# Editing a minibinder against shikimate kinase

The target was shikimate kinase from Victivallales.

Target sequence: MVPARSVVLAGIKHCGKTTLGRLLARHWGVPFLDTDAELEAEFAVRHKRSAGFRDIYRELGEEGFRRLEAEVIDALADGGGVRVIALGGGVVANPFLSPDALRKLGFGVWLDLKPEIAYPRILRRGLPPFLAGSADPEAEFRRICREREPKFRAFAELPFGIETEEPAETVAERLASAIEKEYSK

Starting minibinder: QLRTSFDEEDRDAIDAFLDLYDSDDPGVTAETINRESREVLRYFKDRGFSLPAVNAMFEALFFLH

Folding the sequences together gives this model.
């Protein structure tokens, strides 16, 4: 059962937005879009050269990046067709988005990767500097998660908890079923 | 006294770390990442940056995606 609206995924780094988004898109036979990739593509068109999203951020600065990001979101919201869209990590907090921009984009899903699952993933990869320099890296990570949570909660029409390690296909099946249940009312 | 702006060499150091962190190279282990995280903090401390400012910058870029 194909959703009536685009499905929009948000969550912290490592929550699986891209992996789960591609699986959902394949399951429903609809396109998958990543807003960071769309931002890079738009930058390339405007500036006639390729740059990664971090280079774009440094070149444009915080305000310039967030304004470009908001324009990309608005253009996607005006676009046709049902898609699965993975949001870049800061989109839910972008101050230049109109109040209803994300609702126009589609049905908001927060991939609520619990710190108990997320932090071990970070440990297996290695601690980034802002955690490695902390006296208590796990406590610092949990603090950062709590600070970001209100914006994800305000965005989400469906919060989806990831509370155990499972294969991505298994999570995608449960997620697809949860989303389809919302549309079968 | 403490520096508040990043020059080109500083930005190159930030990029080198983030590219390493995001690398698919199986030779890049957690031990490597942990060591490089401590080394990049030392690099910026030696160049006169406040560590809270460096941490905030890495946090912003880490979660930009």

All structures and binding effects described here were computed, and none was measured.

## Trial 1: E59V

Glu59, in the binder's third helix, lay against the target's Phe130 and Ile144 and formed a salt bridge with Arg148, close to the like-charged Glu147. Replacing it with valine was computed to be neutral, so the starting design remained the template, the best design so far. Val59 retained only the Phe130 contact. Relief from repulsion may have offset the lost salt bridge.

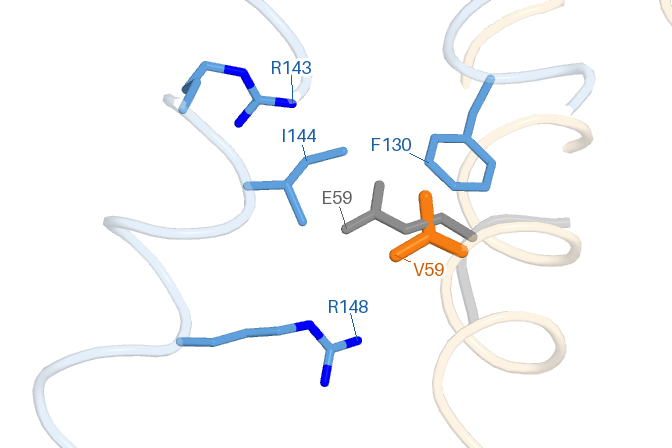
E59V beside target Phe130, Ile144 and Arg148, with the old side chain in gray, the new one in orange and target residues in blue. Each close-up shows one of several predicted models, with close polar atoms joined by dashes; the text counts only contacts that most of the models share.

## Trial 2: F58Y/L64M

Further along the interface, binder Phe58 rested on target Pro129. Binder Leu64 sat among the target's Phe53, Tyr57 and Phe65, with a backbone hydrogen bond to Gly89. Together the edits were computed to make no difference, and neither was kept. Both new residues preserved these contacts, and Met64 added a backbone bond to Gly90. The aromatic cluster apparently accepted either aliphatic side chain.

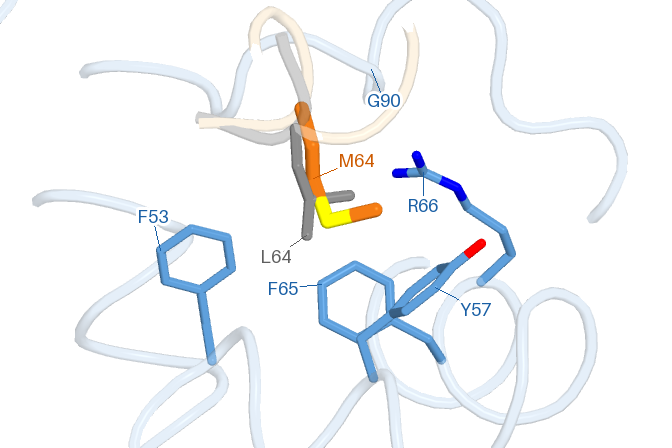
L64M among target Phe53, Tyr57, Phe65 and Gly90.

## Trial 3: F63W

Phe63, near the binder's C-terminus, touched target Lys13, Phe130, Ile144 and Arg148. Tryptophan here was computed to be neutral and was not adopted. The larger ring also reached Ile12 and Phe141, and binder Tyr21 gained a hydrogen bond to His14. Binder Glu59, however, lost both its bridge to Arg148 and its proximity to Glu147. These changes may have balanced out.

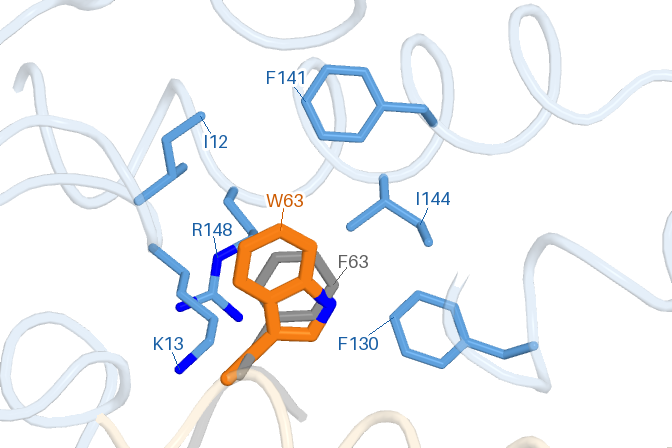
F63W with target Ile12, Lys13, Phe130, Phe141, Ile144 and Arg148.

## Trial 4: E59K/F63L

These edits reversed the charge of binder Glu59 and shrank Phe63, both of which adjoined target Phe130, Ile144 and Arg148. The computed effect was negligible, and the template stood. Lys59 still lay against Phe130 and Ile144 but made no salt bridge, while Leu63 only grazed the target. Removing an acid from beside Glu147 might have compensated for the looser fit.

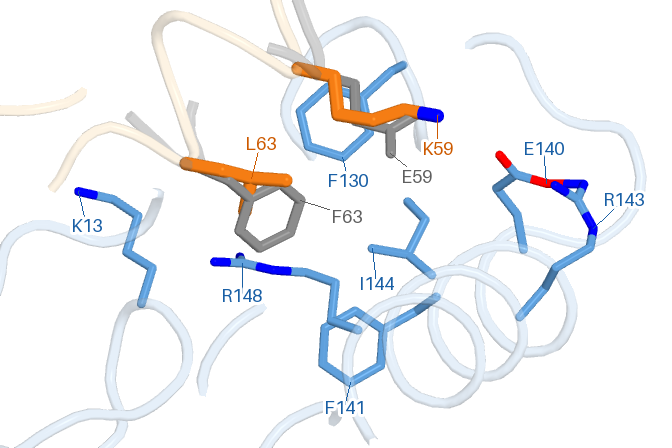
E59K/F63L near target Lys13, Phe130, Ile144 and Arg148.

## Trial 5: S37F/F62K

Ser37, in the binder's second helix, hydrogen-bonded to the backbone of target Leu127 and touched Pro129. Binder Phe62 nestled against Lys13, Pro128 and Phe130. This pair was computed to be strongly unfavorable and was discarded. The binder could no longer be placed reliably, so its new contacts were unknown. Phenylalanine may have crowded a site suited to a small polar residue, or lysine may have brought charge to a largely nonpolar patch beside Lys13. Either or both could have been responsible.

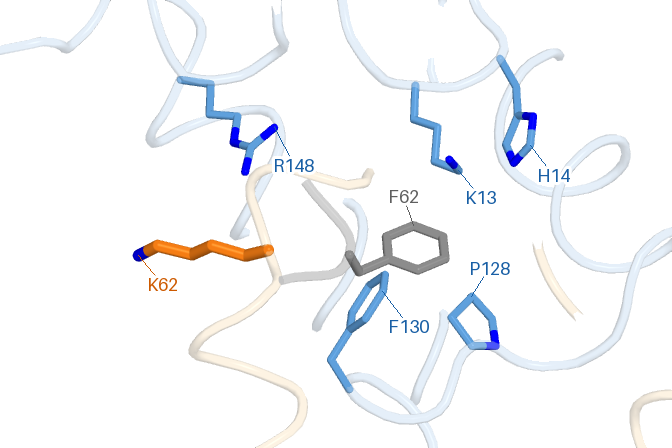
F62K with target Lys13, Pro128 and Phe130.

## Trial 6: L18D/V40L

Leu18, in the binder's first helix, leaned on target Arg54, and Val40, in the second, met Pro129. Exchanging both was computed to be neutral, leaving the template unchanged. Asp18 formed a salt bridge with target Arg58, but binder Asp19 lost its bridge to Arg54, and Leu40 only brushed Pro129. One ion pair seemed simply to have replaced another.

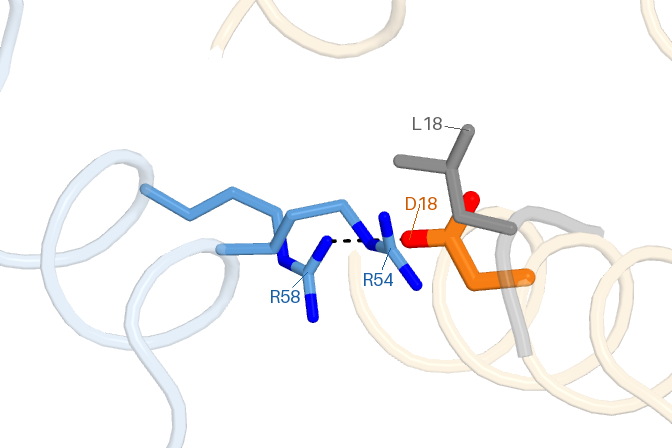
L18D beside target Arg54 and Arg58.

## Trial 7: H65E

The binder's terminal His65 hydrogen-bonded to target Asp36, touched Phe53, and used its backbone to bond with Lys17 and Gly89. Glutamate brought no appreciable computed change and was not retained. It traded the Asp36 contacts for a salt bridge to Lys13 and kept the rest, suggesting that the backbone did much of the anchoring here.

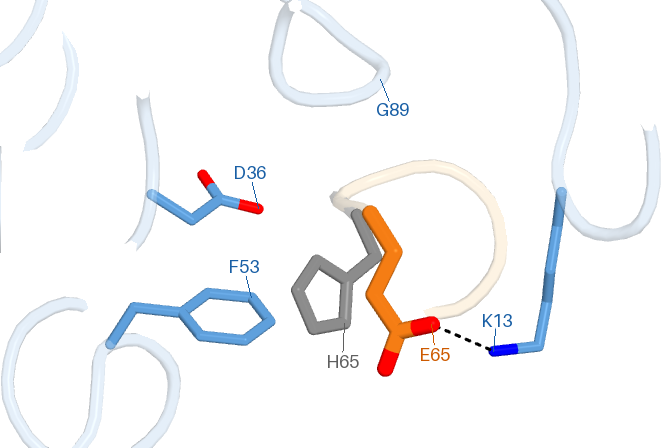
H65E with target Lys13, Asp36, Phe53 and Gly89.

## Trial 8: D19Y/Y21W

Binder Asp19 paired with target Arg54. Binder Tyr21 lay along Arg125, bonding to it through the main chain, and also hydrogen-bonded to the Gly126 backbone. The double edit was computed to be neutral and was set aside. Tyr19 found no stable partner, whereas Trp21 spread from Arg125 to Pro128 without the Gly126 bond. Broader packing may have made up for the lost polar interactions.

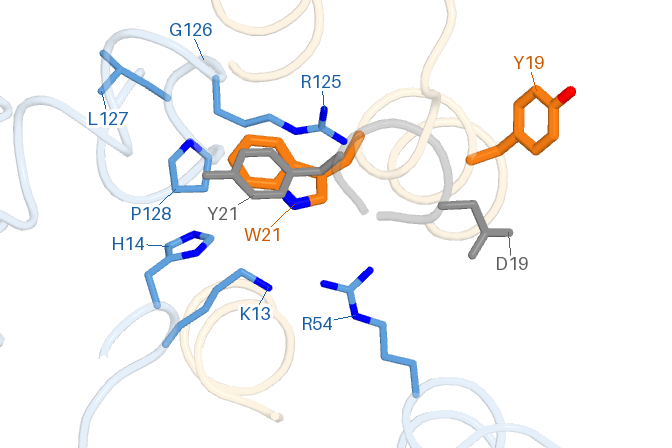
D19Y/Y21W with target Arg54, Arg125, Gly126, Leu127 and Pro128.

## Trial 9: D15S/D22E

Binder Asp15 formed a salt bridge with target Arg58 but sat near the acidic Asp55, while binder Asp22 bridged Lys13 and Arg54. Computed binding was essentially unchanged, so the template stayed. Ser15 scarcely reached Arg58, and Glu22 paired only with Lys13. Binder Asp12 took over the bridge to Arg58, suggesting that the first helix's acids could stand in for one another.

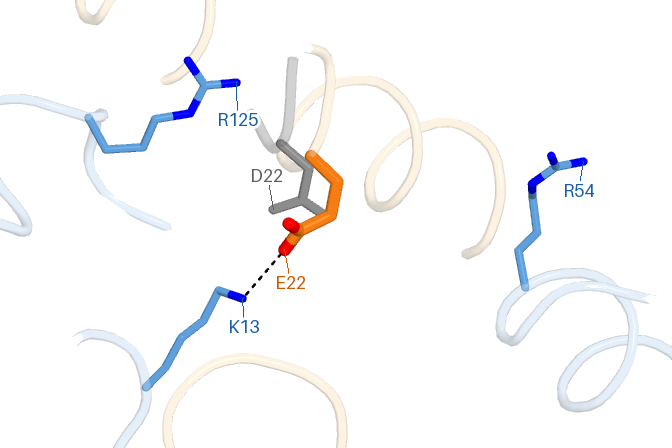
D22E near target Lys13 and Arg54.

## Trial 10: R11W/H65S

Binder Arg11 lay against target Arg58, while His65 engaged Asp36, Phe53, Lys17 and Gly89. This combination was computed to be favorable and became the new template. Trp11 contacted both Tyr57 and Arg58. Ser65 gave up Asp36 but kept the Phe53 contact and the backbone bonds. New salt bridges joined binder Asp12 to Arg58 and binder Asp15 to Arg54. Replacing a positive charge beside an arginine with a broad ring plausibly helped, although the two contributions could not be separated.

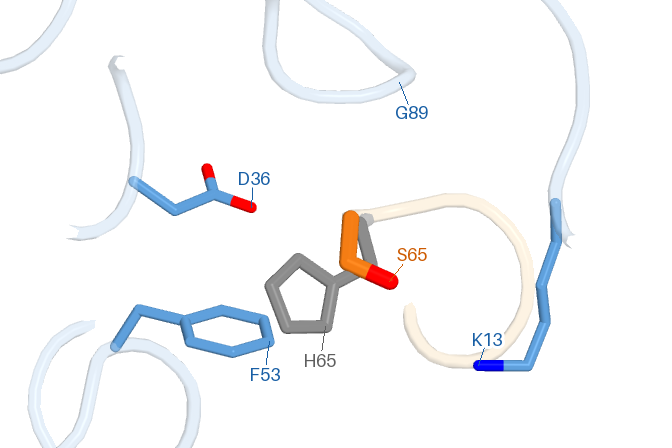
H65S with target Lys13, Asp36, Phe53 and Gly89.

## Trial 11: L18F

In the new template, binder Leu18 still rested against target Arg54. Phenylalanine was computed to be favorable, and it was carried forward with Trp11 and Ser65. Phe18 had the same partner, while binder Tyr21 exchanged its Gly126 bond and a Pro128 contact for a hydrogen bond to His14. The contacts alone did not explain the gain, but an aromatic face can interact with arginine's flat, charged group in a way leucine cannot.

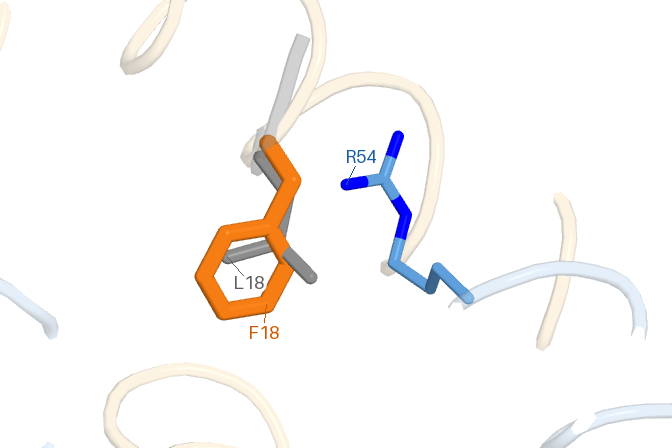
L18F beside target Arg54.

## Trial 12: F17W/F62W

Binder Phe17 touched target Pro129, and binder Phe62 met Lys13, Pro128 and Phe130. Enlarging both rings was computed to be neutral, and the template was retained. Trp17 additionally reached Pro128, and Trp62 extended to His14 and Ile122. Binder Phe63 shifted its contact from Lys13 to Ile12. There appeared to be room for the extra bulk but little reward.

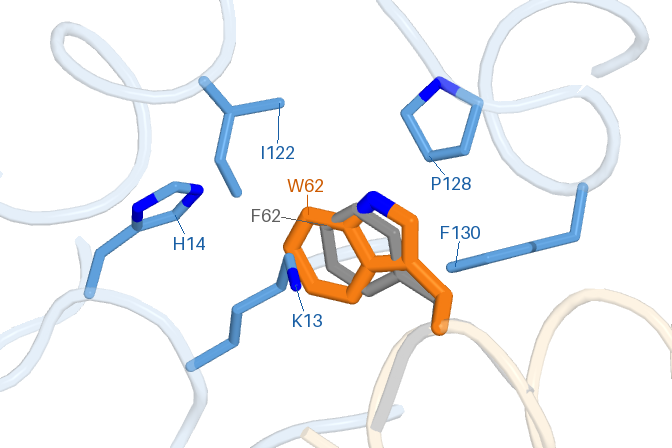
F62W with target Lys13, His14, Ile122, Pro128 and Phe130.

## Trial 13: F63L/S65H

Binder Phe63 contacted target Lys13, Phe130, Ile144 and Arg148. Ser65 touched Phe53 and, in this template, hydrogen-bonded to Lys13 as well as Lys17 and Gly89. The pair was computed to be unfavorable and was rejected. Leu63 kept only Arg148, and His65 lacked the Lys13 and Gly89 bonds. Farther away, binder Trp11 lost Tyr57, Asp12 lost Arg58 and Val28 lost Arg125. A loosened C-terminus may have unsettled the wider interface, though neither edit could be singled out.

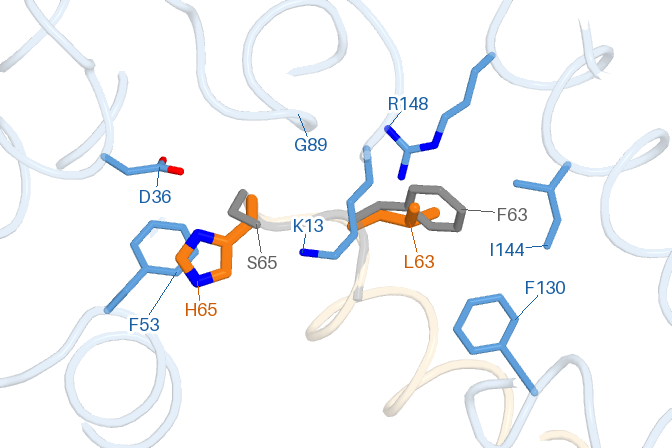
F63L/S65H with target Lys13, Phe53, Gly89, Phe130, Ile144 and Arg148.

## Trial 14: F17W

Binder Phe17, adjoining target Pro129, was now changed alone. The computed result was neutral, and phenylalanine stayed. Trp17 covered Pro128 too, but binder Trp11 lost Tyr57, and Asp12 and Asp22 lost their bridges to Arg58 and Arg54, respectively. Losses along the first helix may have canceled the local gain.

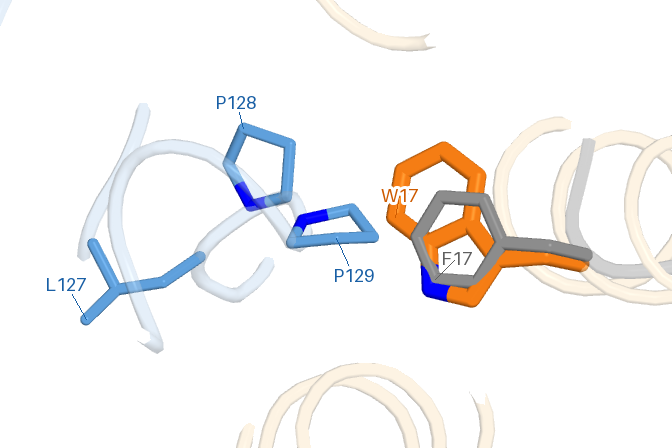
F17W beside target Leu127, Pro128 and Pro129.

## Trial 15: E8D/F63L

Binder Glu8 had only a glancing contact with target Arg58, whereas Phe63 sat against Lys13, Phe130, Ile144 and Arg148. These edits were computed to be unfavorable and were dropped. Asp8 paired with Arg58 as binder Asp12 lost that bridge. Leu63 again kept only Arg148, binder Glu59 lost its bridge to that residue, and Ser65 lost its Gly89 bond. As the edit shared with trial 13, F63L was the likelier cause. It was never tested alone, however, and had been tolerated alongside E59K in the starting design.

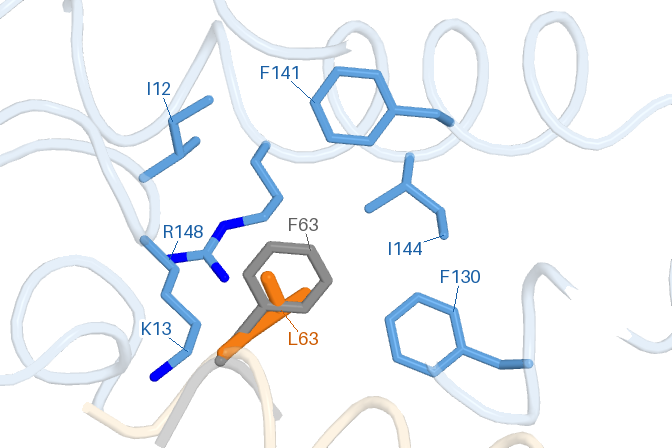
F63L with target Lys13, Phe130, Ile144 and Arg148.

## Trial 16: F62W

Binder Phe62, lying against target Lys13, Pro128 and Phe130, was enlarged on its own. This was computed to be neutral and was not kept. Trp62 again reached His14 and Ile122, binder Phe63 traded Lys13 for Ile12, and binder Val28 lost its backbone bond to Arg125. The larger ring seemed to redistribute contacts with no net benefit.

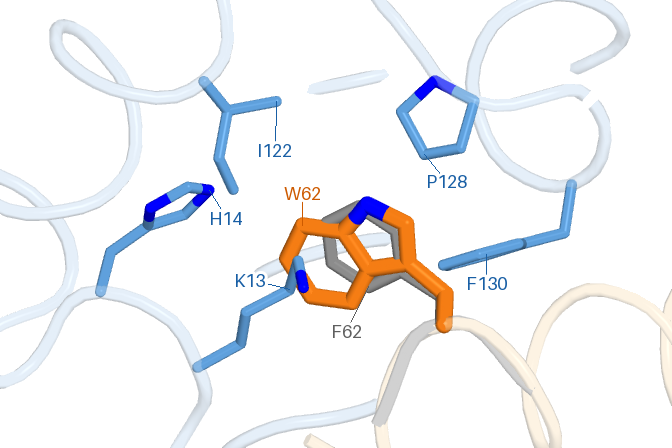
F62W among target Lys13, His14, Ile122, Pro128 and Phe130.

## What the target wants from a binder

The best design carried R11W/L18F/H65S. It had a confidently modelled interface and was computed to be far more favorable than the start.

Best design: QLRTSFDEEDWDAIDAFFDLYDSDDPGVTAETINRESREVLRYFKDRGFSLPAVNAMFEALFFLS

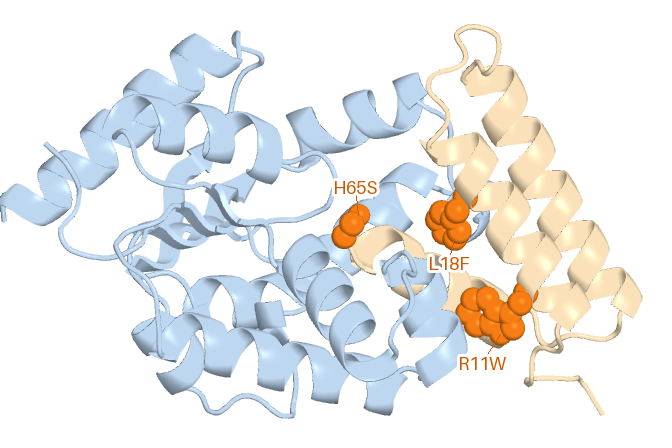
The whole final complex, with the target in pale blue, the binder in pale orange and the side chains that differ from the start as orange spheres.

Along the binder's first helix, the predictions favored aromatic rings set among acids, facing target Arg54 and Arg58. Phe18 was the only gain isolated to one edit, while Trp11 was favorable in combination with Ser65. Binder Asp12, Asp15, Asp19 and Asp22 supplied salt bridges, and moving such bridges around brought no predicted benefit.

The target segment from Arg125 to Pro129 was held by both polar and nonpolar contacts. The backbones of binder residues 20, 21, 23 and 28 bonded to Arg125, the polar Asn34 and Ser37 bonded to the Leu127 backbone, and the hydrophobic Phe17, Val40, Leu41 and Phe58 surrounded Pro129.

At the binder's C-terminus, the predictions favored aromatic residues at 62 and 63 against target Lys13 and Phe130, leucine or methionine at 64 in the aromatic cluster, and a residue 65 that preserved the backbone bonds to Lys17 and Gly89. Position 59 was permissive, and tryptophan at 17, 62 or 63 offered nothing over phenylalanine. The results argued against shrinking Phe63 to leucine in the improved design, with the caveat that other edits accompanied it, and most strongly against combining a bulky residue at 37 with a positive charge at 62.